The target is the ribosome silencing factor from Acinetobacter. Its site spans a helical face, the exposed edge of a β-sheet and the loop that connects them.

Target sequence: MQAITKKQLLELVNAEVDKLIEDDETLVISDVKQEGHIFVFYADDLLNNPERIILAQEIIEKVEPLFRGKYILID

The starting binder is an antibody Fv: VH: QVQLVQSGAEVKKPGASVKVSCKVSGYSLSRFLPHWVRQAPGKGLEWMGGFGIDDGEPIYAQKFQGRVTMTEDTSTDTAYMELSSLRSEDTAVYYCATELSNPYIESDLNPWGRGTLVTVSS VL: QSALTQPPSASGSPGQSVTISCTGTSSDVGVLKGVSWYQQHPGKAPKLMIYEDFRRVSGVPDRFSGSKSGNTASLTVSGLQAEDEADYYCSSKADDSGARVFGTGTKVTVL

Here is the predicted structure of the unmutated complex.
Amino acid sequence: MQAITKKQLLELVNAEVDKLIEDDETLVISDVKQEGHIFVFYADDLLNNPERIILAQEIIEKVEPLFRGKYILID
Amino acid sequence: QVQLVQSGAEVKKPGASVKVSCKVSGYSLSRFLPHWVRQAPGKGLEWMGGFGIDDGEPIYAQKFQGRVTMTEDTSTDTAYMELSSLRSEDTAVYYCATELSNPYIESDLNPWGRGTLVTVSS
Amino acid sequence: QSALTQPPSASGSPGQSVTISCTGTSSDVGVLKGVSWYQQHPGKAPKLMIYEDFRRVSGVPDRFSGSKSGNTASLTVSGLQAEDEADYYCSSKADDSGARVFGTGTKVTVL
Repeated sequence: MQAITKKQLLELVNAEVDKLIEDDETLVISDVKQEGHIFVFYADDLLNNPERIILAQEIIEKVEPLFRGKYILID
Repeated sequence: QVQLVQSGAEVKKPGASVKVSCKVSGYSLSRFLPHWVRQAPGKGLEWMGGFGIDDGEPIYAQKFQGRVTMTEDTSTDTAYMELSSLRSEDTAVYYCATELSNPYIESDLNPWGRGTLVTVSS
Repeated sequence: QSALTQPPSASGSPGQSVTISCTGTSSDVGVLKGVSWYQQHPGKAPKLMIYEDFRRVSGVPDRFSGSKSGNTASLTVSGLQAEDEADYYCSSKADDSGARVFGTGTKVTVL
């Protein structure tokens, strides 16, 4: 496993998110924590925005597996 | 816009049961984990139980174990809470509230229903 | 089931700050985890203001801030306004099961 900072990981995660969302969609992952071998994410303007909730759930289920077990957060 | 629409107020006698419904309006119940929280008049919030990420049986607060049943009907996007052997102390507003049903995104209880008043009196 | 301990009341004048504590016990509640703060105006459902210790829900003014140190969480409301007069409840996730424990509640009065 490779050591990584939150800033570095979020840049990689948001790059993958950007590949998956449509041009008229907006989703930005703003923070992350590591729980064991998986990552748990936070997105701005999520909990009060139903369309963003649905988008986030669909996208993150595709994105998180790309990173789990490959990195260790150092900060 | 999403709303949690709860069933109307109920008046019950001691020993009866009540079943409160909570319909997710706007999108599928499968994207959420329902919880039930009650509030007696002039009192604080009390967690009764809810569904966790694991898709298993609901988890109930120990105080209600044996008297409460929480179920879901995904075909109608409606969650239910049934409380049996009612006592006067069970007089309260019963709220449903949801968190996200996704292990990779953090959330907490949002939104909340408007509450259902259950009055237990002889 | 135990509740998290909060002061029963707090008050301040407009523009001042109030801080509400939320304390767990290790025997009944365990360590505070994933602390949330809810605002409740009379006759209304609770509204999630803060979750995961310090994260404001979108649309919540930045004068609401949360923190946690040891087994005590705090909500600070700075620049107190009349509409901040409400009841405030903390909650903790008791463990990984999804169970919650609520605080006893704090009535905030704006003088």

Binder residues are marked HC or LC for heavy or light chain, unmarked residues belong to the target, and numbering runs sequentially along each chain. All structures and effects here come from computation, not experiment. Each variant is built on and compared with the reference, the best design up to that point.

## HC S101T

HC Ser101, in CDR-H3, only grazes Gln57 on the target helix. The predicted call on HC S101T: worse. Threonine makes the same marginal contact, so the interface offers no explanation, though β-branching may suit the loop less well.

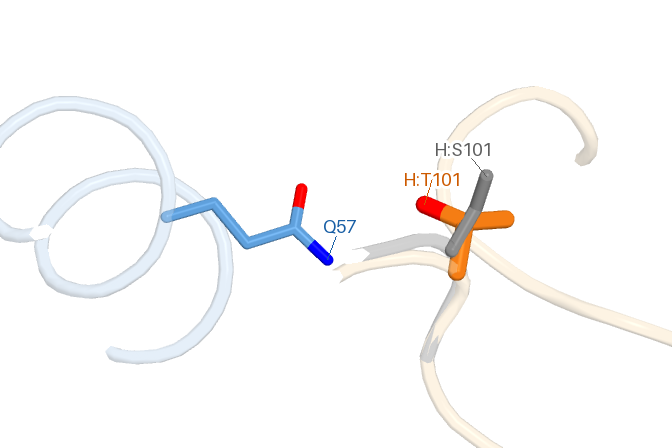
HC S101T beside Gln57, with the old side chain in gray, the new one in orange and target residues in blue. Dashes in these pictures mark polar contacts in a single prediction; the text goes by what most predictions agree on, which may be fewer bonds.

## HC R31K/HC I53V/LC R55H

HC Arg31, in CDR-H1, lies against Ile54, hydrogen-bonds to Gln57 and pairs with Glu58. HC Ile53 has no stable contact, while LC Arg55, in CDR-L2, rests on Tyr42 and pairs with Asp31.

Together, these mutations raise predicted affinity, and the variant becomes the reference. HC Lys31 touches just Gln57, HC Val53 stays clear of the target, and LC His55 hydrogen-bonds to Asp31 while still resting on Tyr42. Both arginine salt bridges appear dispensable, but no single mutation can take the credit.

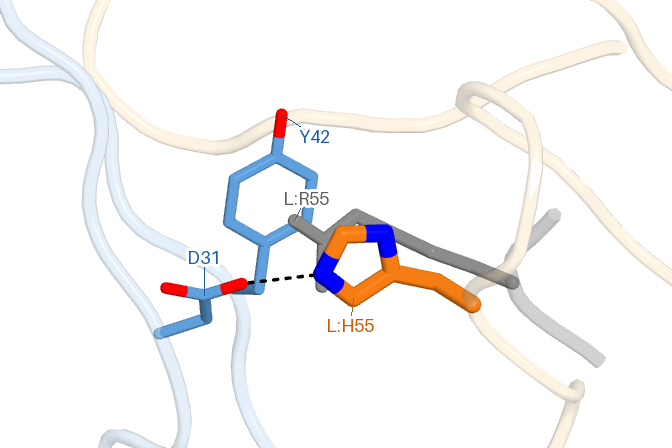
LC R55H with Asp31 and Tyr42.

## HC Y27F/HC E106L/LC H55M

HC Tyr27 contacts Ile53 and Ile54 and hydrogen-bonds to Gln57. HC Glu106 lies across Val40 and Tyr42, pairs with Lys33 and bonds backbone to backbone with Phe41. LC His55 bridges Asp31 and Tyr42.

Predicted binding after these mutations is far worse than that of the reference. The complex cannot be modelled reliably, so there are no new contacts to read. Stripping polar groups from three places at once may be too much.

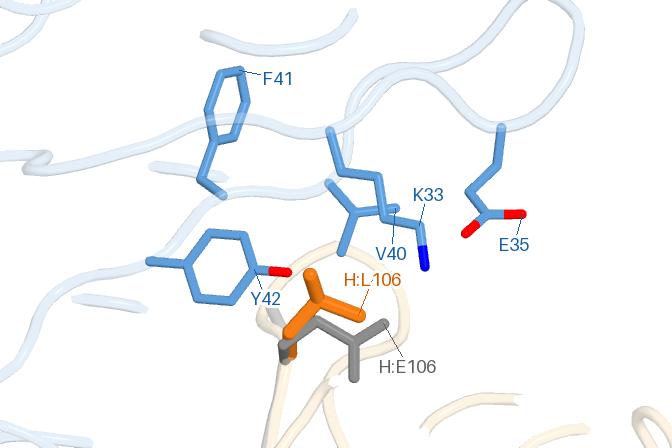
HC E106L with Lys33, Glu35, Val40, Phe41 and Tyr42.

## HC Y104E/HC I105L/LC S58Y

HC Tyr104 sits against Ile38, Ile60 and Glu64 and hydrogen-bonds to Arg68. HC Ile105 covers Ala56, Gln57 and Ile60, and LC Ser58 bonds to Asp45 and Asn48.

This mutant is expected to bind far less avidly than the reference. HC Glu104 pairs with Arg68, but gives up both isoleucines and brings negative charge close to Glu64. HC Leu105 trades Ile60 for Leu46, and LC Tyr58 gains a backbone bond to Asp44 but loses the bond to Asp45. Poorer nonpolar packing is a plausible cause.

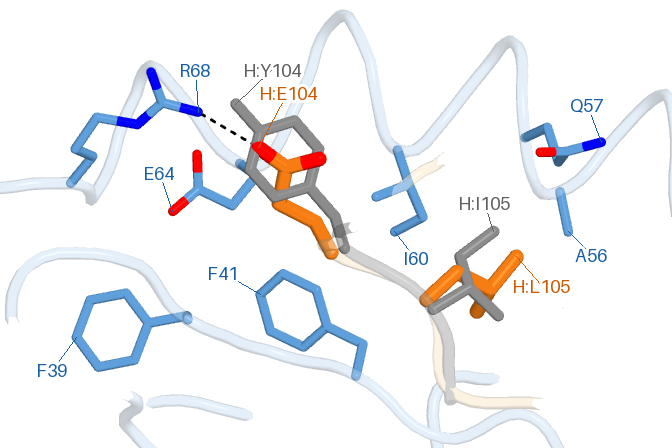
HC Y104E/HC I105L with Phe41, Ala56, Gln57, Ile60, Glu64 and Arg68.

## HC N110L

HC Asn110 hydrogen-bonds to Asn48 and the Leu47 backbone in the target loop. Set against the reference, the leucine variant is predicted to bind about the same, and it is not kept. Leucine leans on both residues, so nonpolar contact seems to make up for the lost bonds.

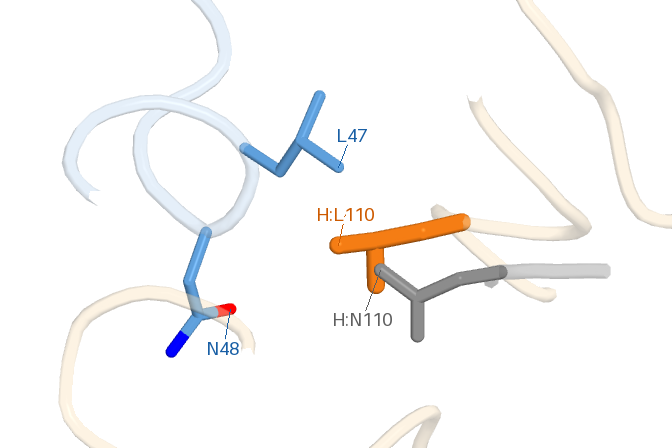
HC N110L with Leu47 and Asn48.

## HC L100M/HC Y104K/LC H55K

HC Leu100 touches Ile53, HC Tyr104 lies between Ile38 and Ile60, and LC His55 meets Asp31 and Tyr42. Here, predicted binding is greatly diminished.

HC Met100 adds Leu46, and LC Lys55 pairs with Asp31. HC Lys104 forms salt bridges with Glu61 and Glu64, but loses Ile38 and approaches Arg68. With both charges nearby, this spot may suit a neutral ring better than either ion, although the other mutations could share the blame.

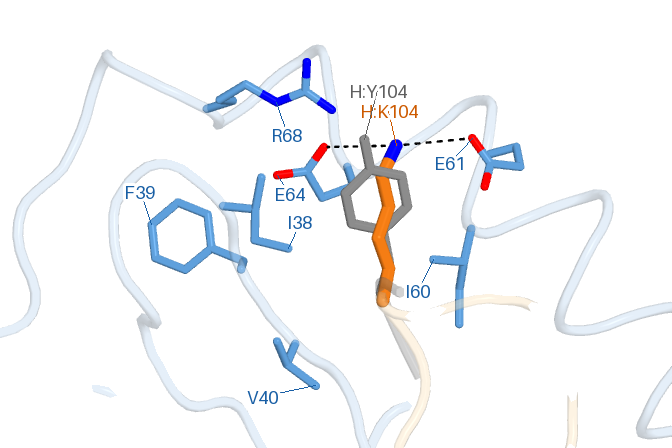
HC Y104K with Ile38, Ile60, Glu61, Glu64 and Arg68.

## HC Y104F/LC V57I/LC S58N

The hydroxyl of HC Tyr104 reaches Arg68, LC Val57 touches Leu47, and LC Ser58 bonds to Asp45 and Asn48. The predicted call: no real difference, so the reference stands.

HC Phe104 keeps Ile38, Glu64 and its backbone bond to Phe41, but loses Arg68 and Ile60. LC Ile57 adds Asn48, and LC Asn58 exchanges the Asp45 bond for a backbone bond to Asp44. The ring probably matters more than the hydroxyl, unless the LC changes mask a loss.

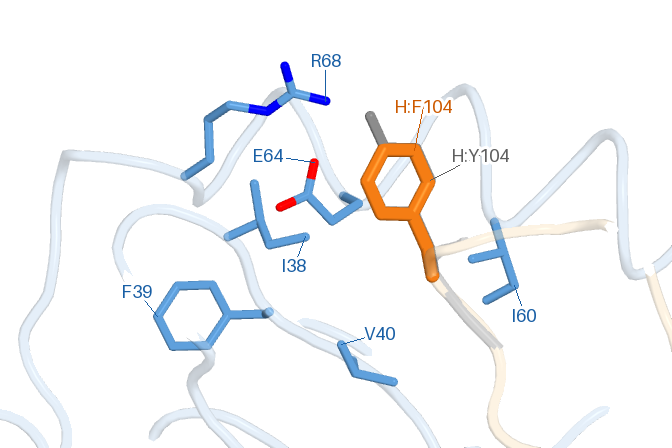
HC Y104F with Ile38, Ile60, Glu64 and Arg68.

## LC H55W

LC His55 hydrogen-bonds to Asp31 and touches Tyr42. Putting tryptophan here sharply lowers predicted affinity. The indole still contacts both residues, but the hydrogen bond disappears, as does the one between HC Asn110 and Asn48. The larger ring probably cannot fit in an orientation that satisfies Asp31.

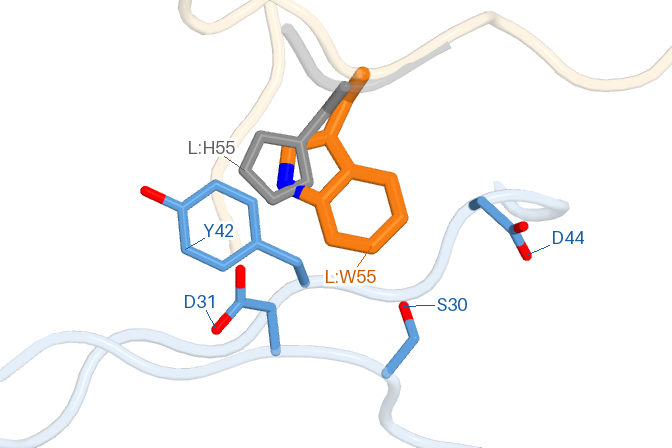
LC H55W with Asp31, Tyr42 and Asp44.

## HC E106Y/HC S107A/LC F54L

HC Glu106 pairs with Lys33 but lies close to Glu35. HC Ser107 brushes Leu47, and LC Phe54 brushes Asp31. After these mutations, modelled binding is much worse than that of the reference.

HC Tyr106 hydrogen-bonds to Glu35 and covers Val40 and Tyr42, but loses Lys33. HC Ala107 settles on Leu47, and LC Leu54 has no lasting contact. Elsewhere, HC Ile105 loses Gln57 and HC Asn110 its bond to Asn48, hinting that the bulky ring may displace CDR-H3.

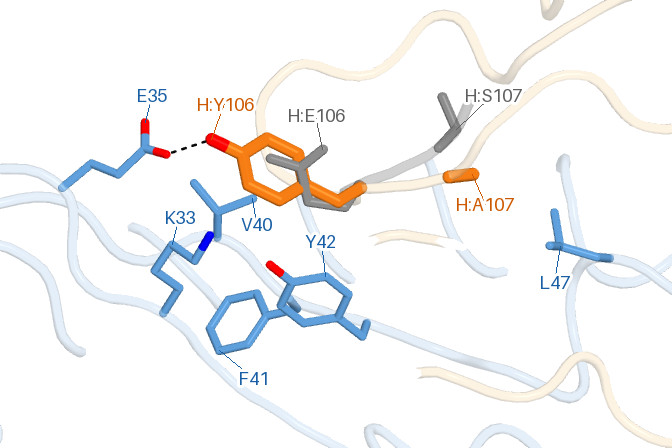
HC E106Y/HC S107A with Lys33, Glu35, Val40, Tyr42 and Leu47.

## HC K31A/LC E52V/LC S58N

HC Lys31 rests on Gln57. LC Glu52, in CDR-L2, pairs with Lys33 and hydrogen-bonds to Tyr42, while LC Ser58 engages Asp45 and Asn48.

The mutant is predicted to bind much less avidly than the reference. HC Ala31 scarcely reaches the helix, and LC Val52 merely touches Tyr42. LC Asn58 keeps both hydrogen bonds and also appeared in a neutral variant, so suspicion falls on the other two mutations.

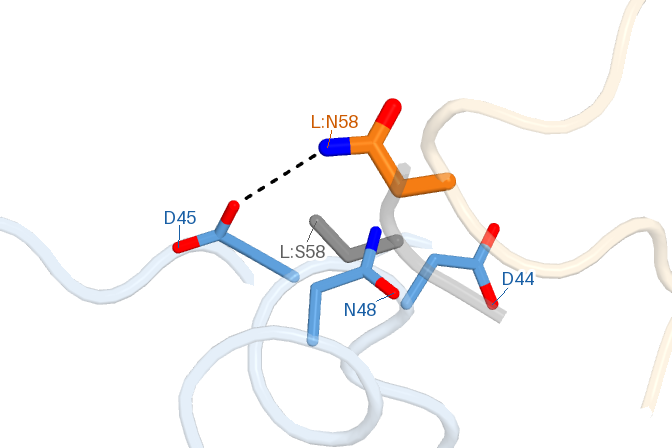
LC S58N with Asp44, Asp45 and Asn48.

## HC E106A

HC Glu106 stretches over Val40 and Tyr42 to Lys33, with Glu35 nearby. Compared with the reference, the alanine variant binds tighter in the prediction and takes its place.

Alanine keeps just the Phe41 backbone bond and the Tyr42 contact. The salt bridge was probably not worth the cost of confining a carboxylate near Glu35, especially as LC Glu52 already pairs with Lys33.

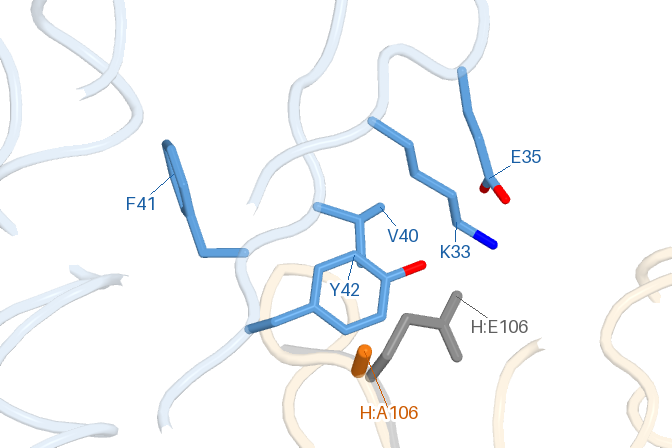
HC E106A with Lys33, Glu35, Val40, Phe41 and Tyr42.

## HC G52D/HC S101A/HC N110L

HC Gly52, in CDR-H2, makes no stable contact, HC Ser101 skims Gln57, and HC Asn110 bonds to Leu47 and Asn48. Predicted binding is enhanced by this trio, which becomes the reference.

HC Asp52 remains off the target, HC Ala101 still skims Gln57, HC Leu110 lies on Leu47, and HC Asn102 picks up a hydrogen bond to Glu61. Since HC N110L alone was neutral earlier, the gain may come from the other two or the combination, perhaps through loop conformation.

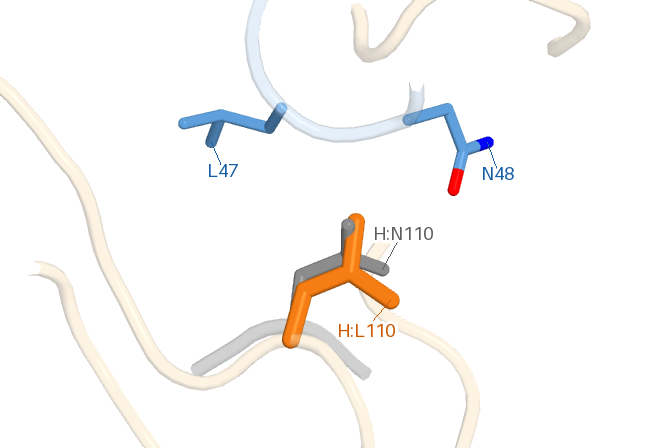
HC N110L with Leu47 and Asn48.

## HC K31R/HC A101S/HC A106K

HC Lys31 contacts Gln57 and bonds to it through its backbone. HC Ala101 is marginally near Gln57, and HC Ala106 meets Phe41 and Tyr42. The predicted call: far worse.

HC Arg31 recovers Ile54 and the Glu58 salt bridge, HC Ser101 changes little, and HC Lys106 pairs with Glu35 and covers Val40. The richer contacts do not explain the loss. A long cation near Lys33 may be costly, but the two reversions could also contribute.

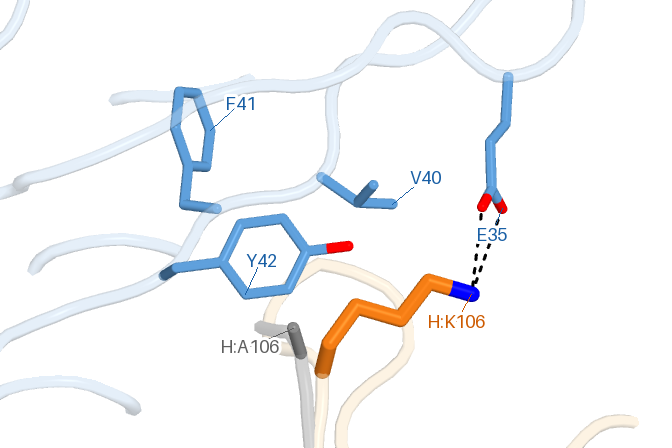
HC A106K with Glu35, Val40, Phe41 and Tyr42.

## LC E52I

LC Glu52 makes a salt bridge with Lys33 and a hydrogen bond to Tyr42. Isoleucine here lowers predicted affinity. It touches both residues but can make neither polar interaction, which probably leaves Lys33 without a partner. The same loss could have contributed to the earlier LC E52V variant's result.

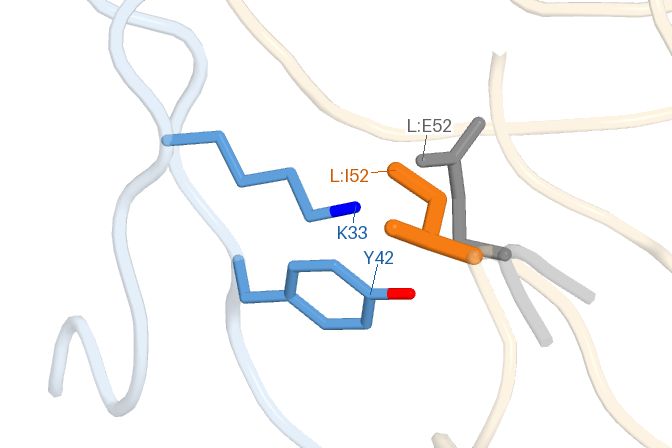
LC E52I with Lys33 and Tyr42.

## HC L100V/HC A106I/HC D108Y

HC Leu100 spans Leu47 and Ile53, HC Ala106 sits by Phe41 and Tyr42, and HC Asp108 is barely within reach of Leu47. With these mutations, computed binding falls far below that of the reference.

HC Val100 swaps Leu47 for Gln57, HC Ile106 adds Lys33 and Val40, and HC Tyr108 lies against Leu47. Extra contacts again fail to help. Three substitutions in CDR-H3 may strain the loop, though none is isolated.

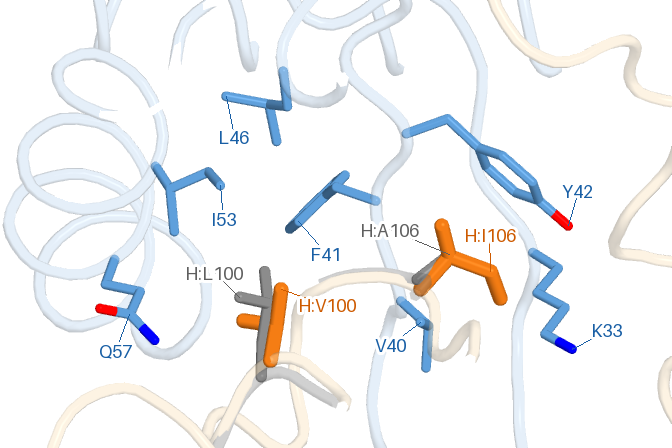
HC L100V/HC A106I with Lys33, Val40, Tyr42, Leu46, Ile53 and Gln57.

## HC P34T/HC L110A/LC H55Y

HC Pro34 is away from the interface, HC Leu110 touches Leu47, and LC His55 bonds to Asp31 beside Tyr42. This mutant is expected to bind far less avidly than the reference.

HC Thr34 makes no stable contact, and HC Ala110 no longer reaches Leu47. LC Tyr55 retains the Asp31 bond, so that bond alone is not enough. Lost packing, the larger ring or a structural role for the proline could each be responsible.

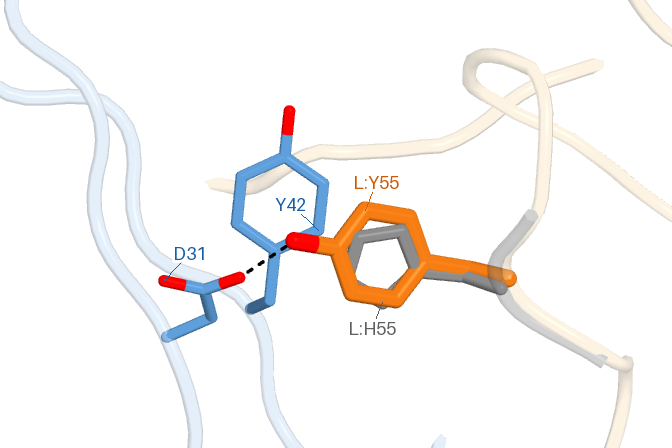
LC H55Y with Asp31 and Tyr42.

## HC K31Y/HC N102S/HC A106E

HC Lys31 engages Gln57, HC Asn102 hydrogen-bonds to Glu61, and HC Ala106 meets Phe41 and Tyr42. This variant and the reference are predicted to bind about the same, so the reference stays.

HC Tyr31 adds Ile54 and a hydrogen bond to Glu58, HC Ser102 trades Glu61 for Gln57, and HC Glu106 again pairs with Lys33 near Glu35. Since alanine outperformed glutamate earlier, the other mutations may offset its return.

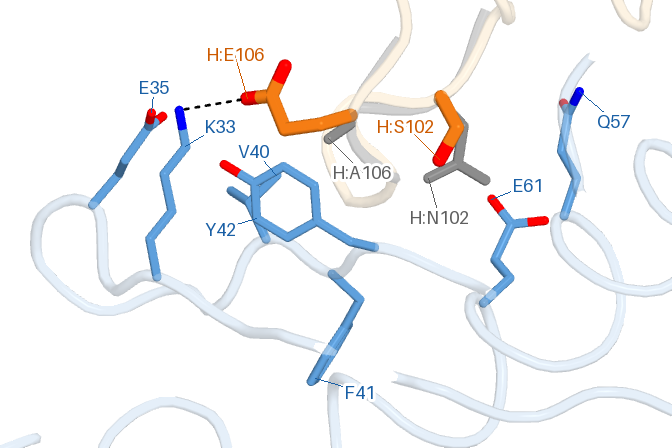
HC N102S/HC A106E with Lys33, Glu35, Tyr42, Gln57 and Glu61.

## What the target wants

The best design carries HC R31K/G52D/I53V/S101A/E106A/N110L and LC R55H. It is predicted to bind far better than the start, with a confidently modelled interface.

Final sequence: VH: QVQLVQSGAEVKKPGASVKVSCKVSGYSLSKFLPHWVRQAPGKGLEWMGGFDVDDGEPIYAQKFQGRVTMTEDTSTDTAYMELSSLRSEDTAVYYCATELANPYIASDLLPWGRGTLVTVSS VL: QSALTQPPSASGSPGQSVTISCTGTSSDVGVLKGVSWYQQHPGKAPKLMIYEDFHRVSGVPDRFSGSKSGNTASLTVSGLQAEDEADYYCSSKADDSGARVFGTGTKVTVL

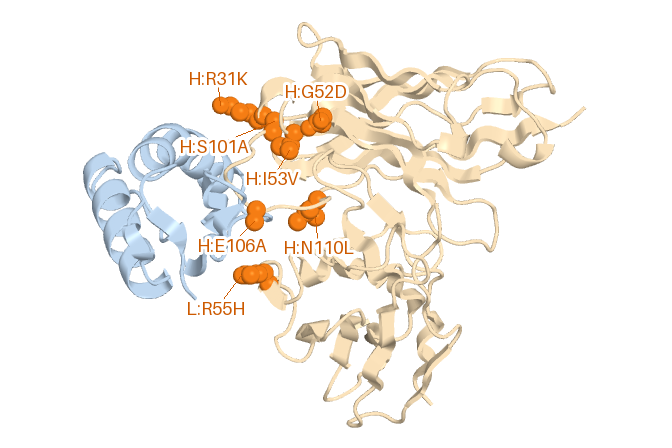
The whole final complex, with the target in pale blue, the binder in pale orange and side chains that differ from the start as orange spheres.

The predictions favor a CDR-H3 that pairs with the sheet edge at Phe41 through the backbones of HC residues 104 and 106. Position 104 appears to want an aromatic ring against Ile38, and position 106 does best with alanine. HC Ile105 covers Ala56, Gln57 and Ile60, while HC Leu100 and HC Tyr27 meet the hydrophobic start of the helix. Leu47 is surrounded by HC Leu100, HC Leu110 and LC Tyr51, although asparagine serves about as well at HC 110.

On the LC side, they favor specific polar partners: glutamate at 52 for Lys33 and Tyr42, a compact histidine at 55 for Asp31, and a small polar residue at 58 for Asp45 and Asn48.

Single mutations argue against LC Trp55, LC Ile52 and HC Thr101. Combined variants suggest, less firmly, avoiding charge at HC 104 and large hydrophobic or basic side chains at HC 106. More contacts or salt bridges do not by themselves improve predicted binding to this target.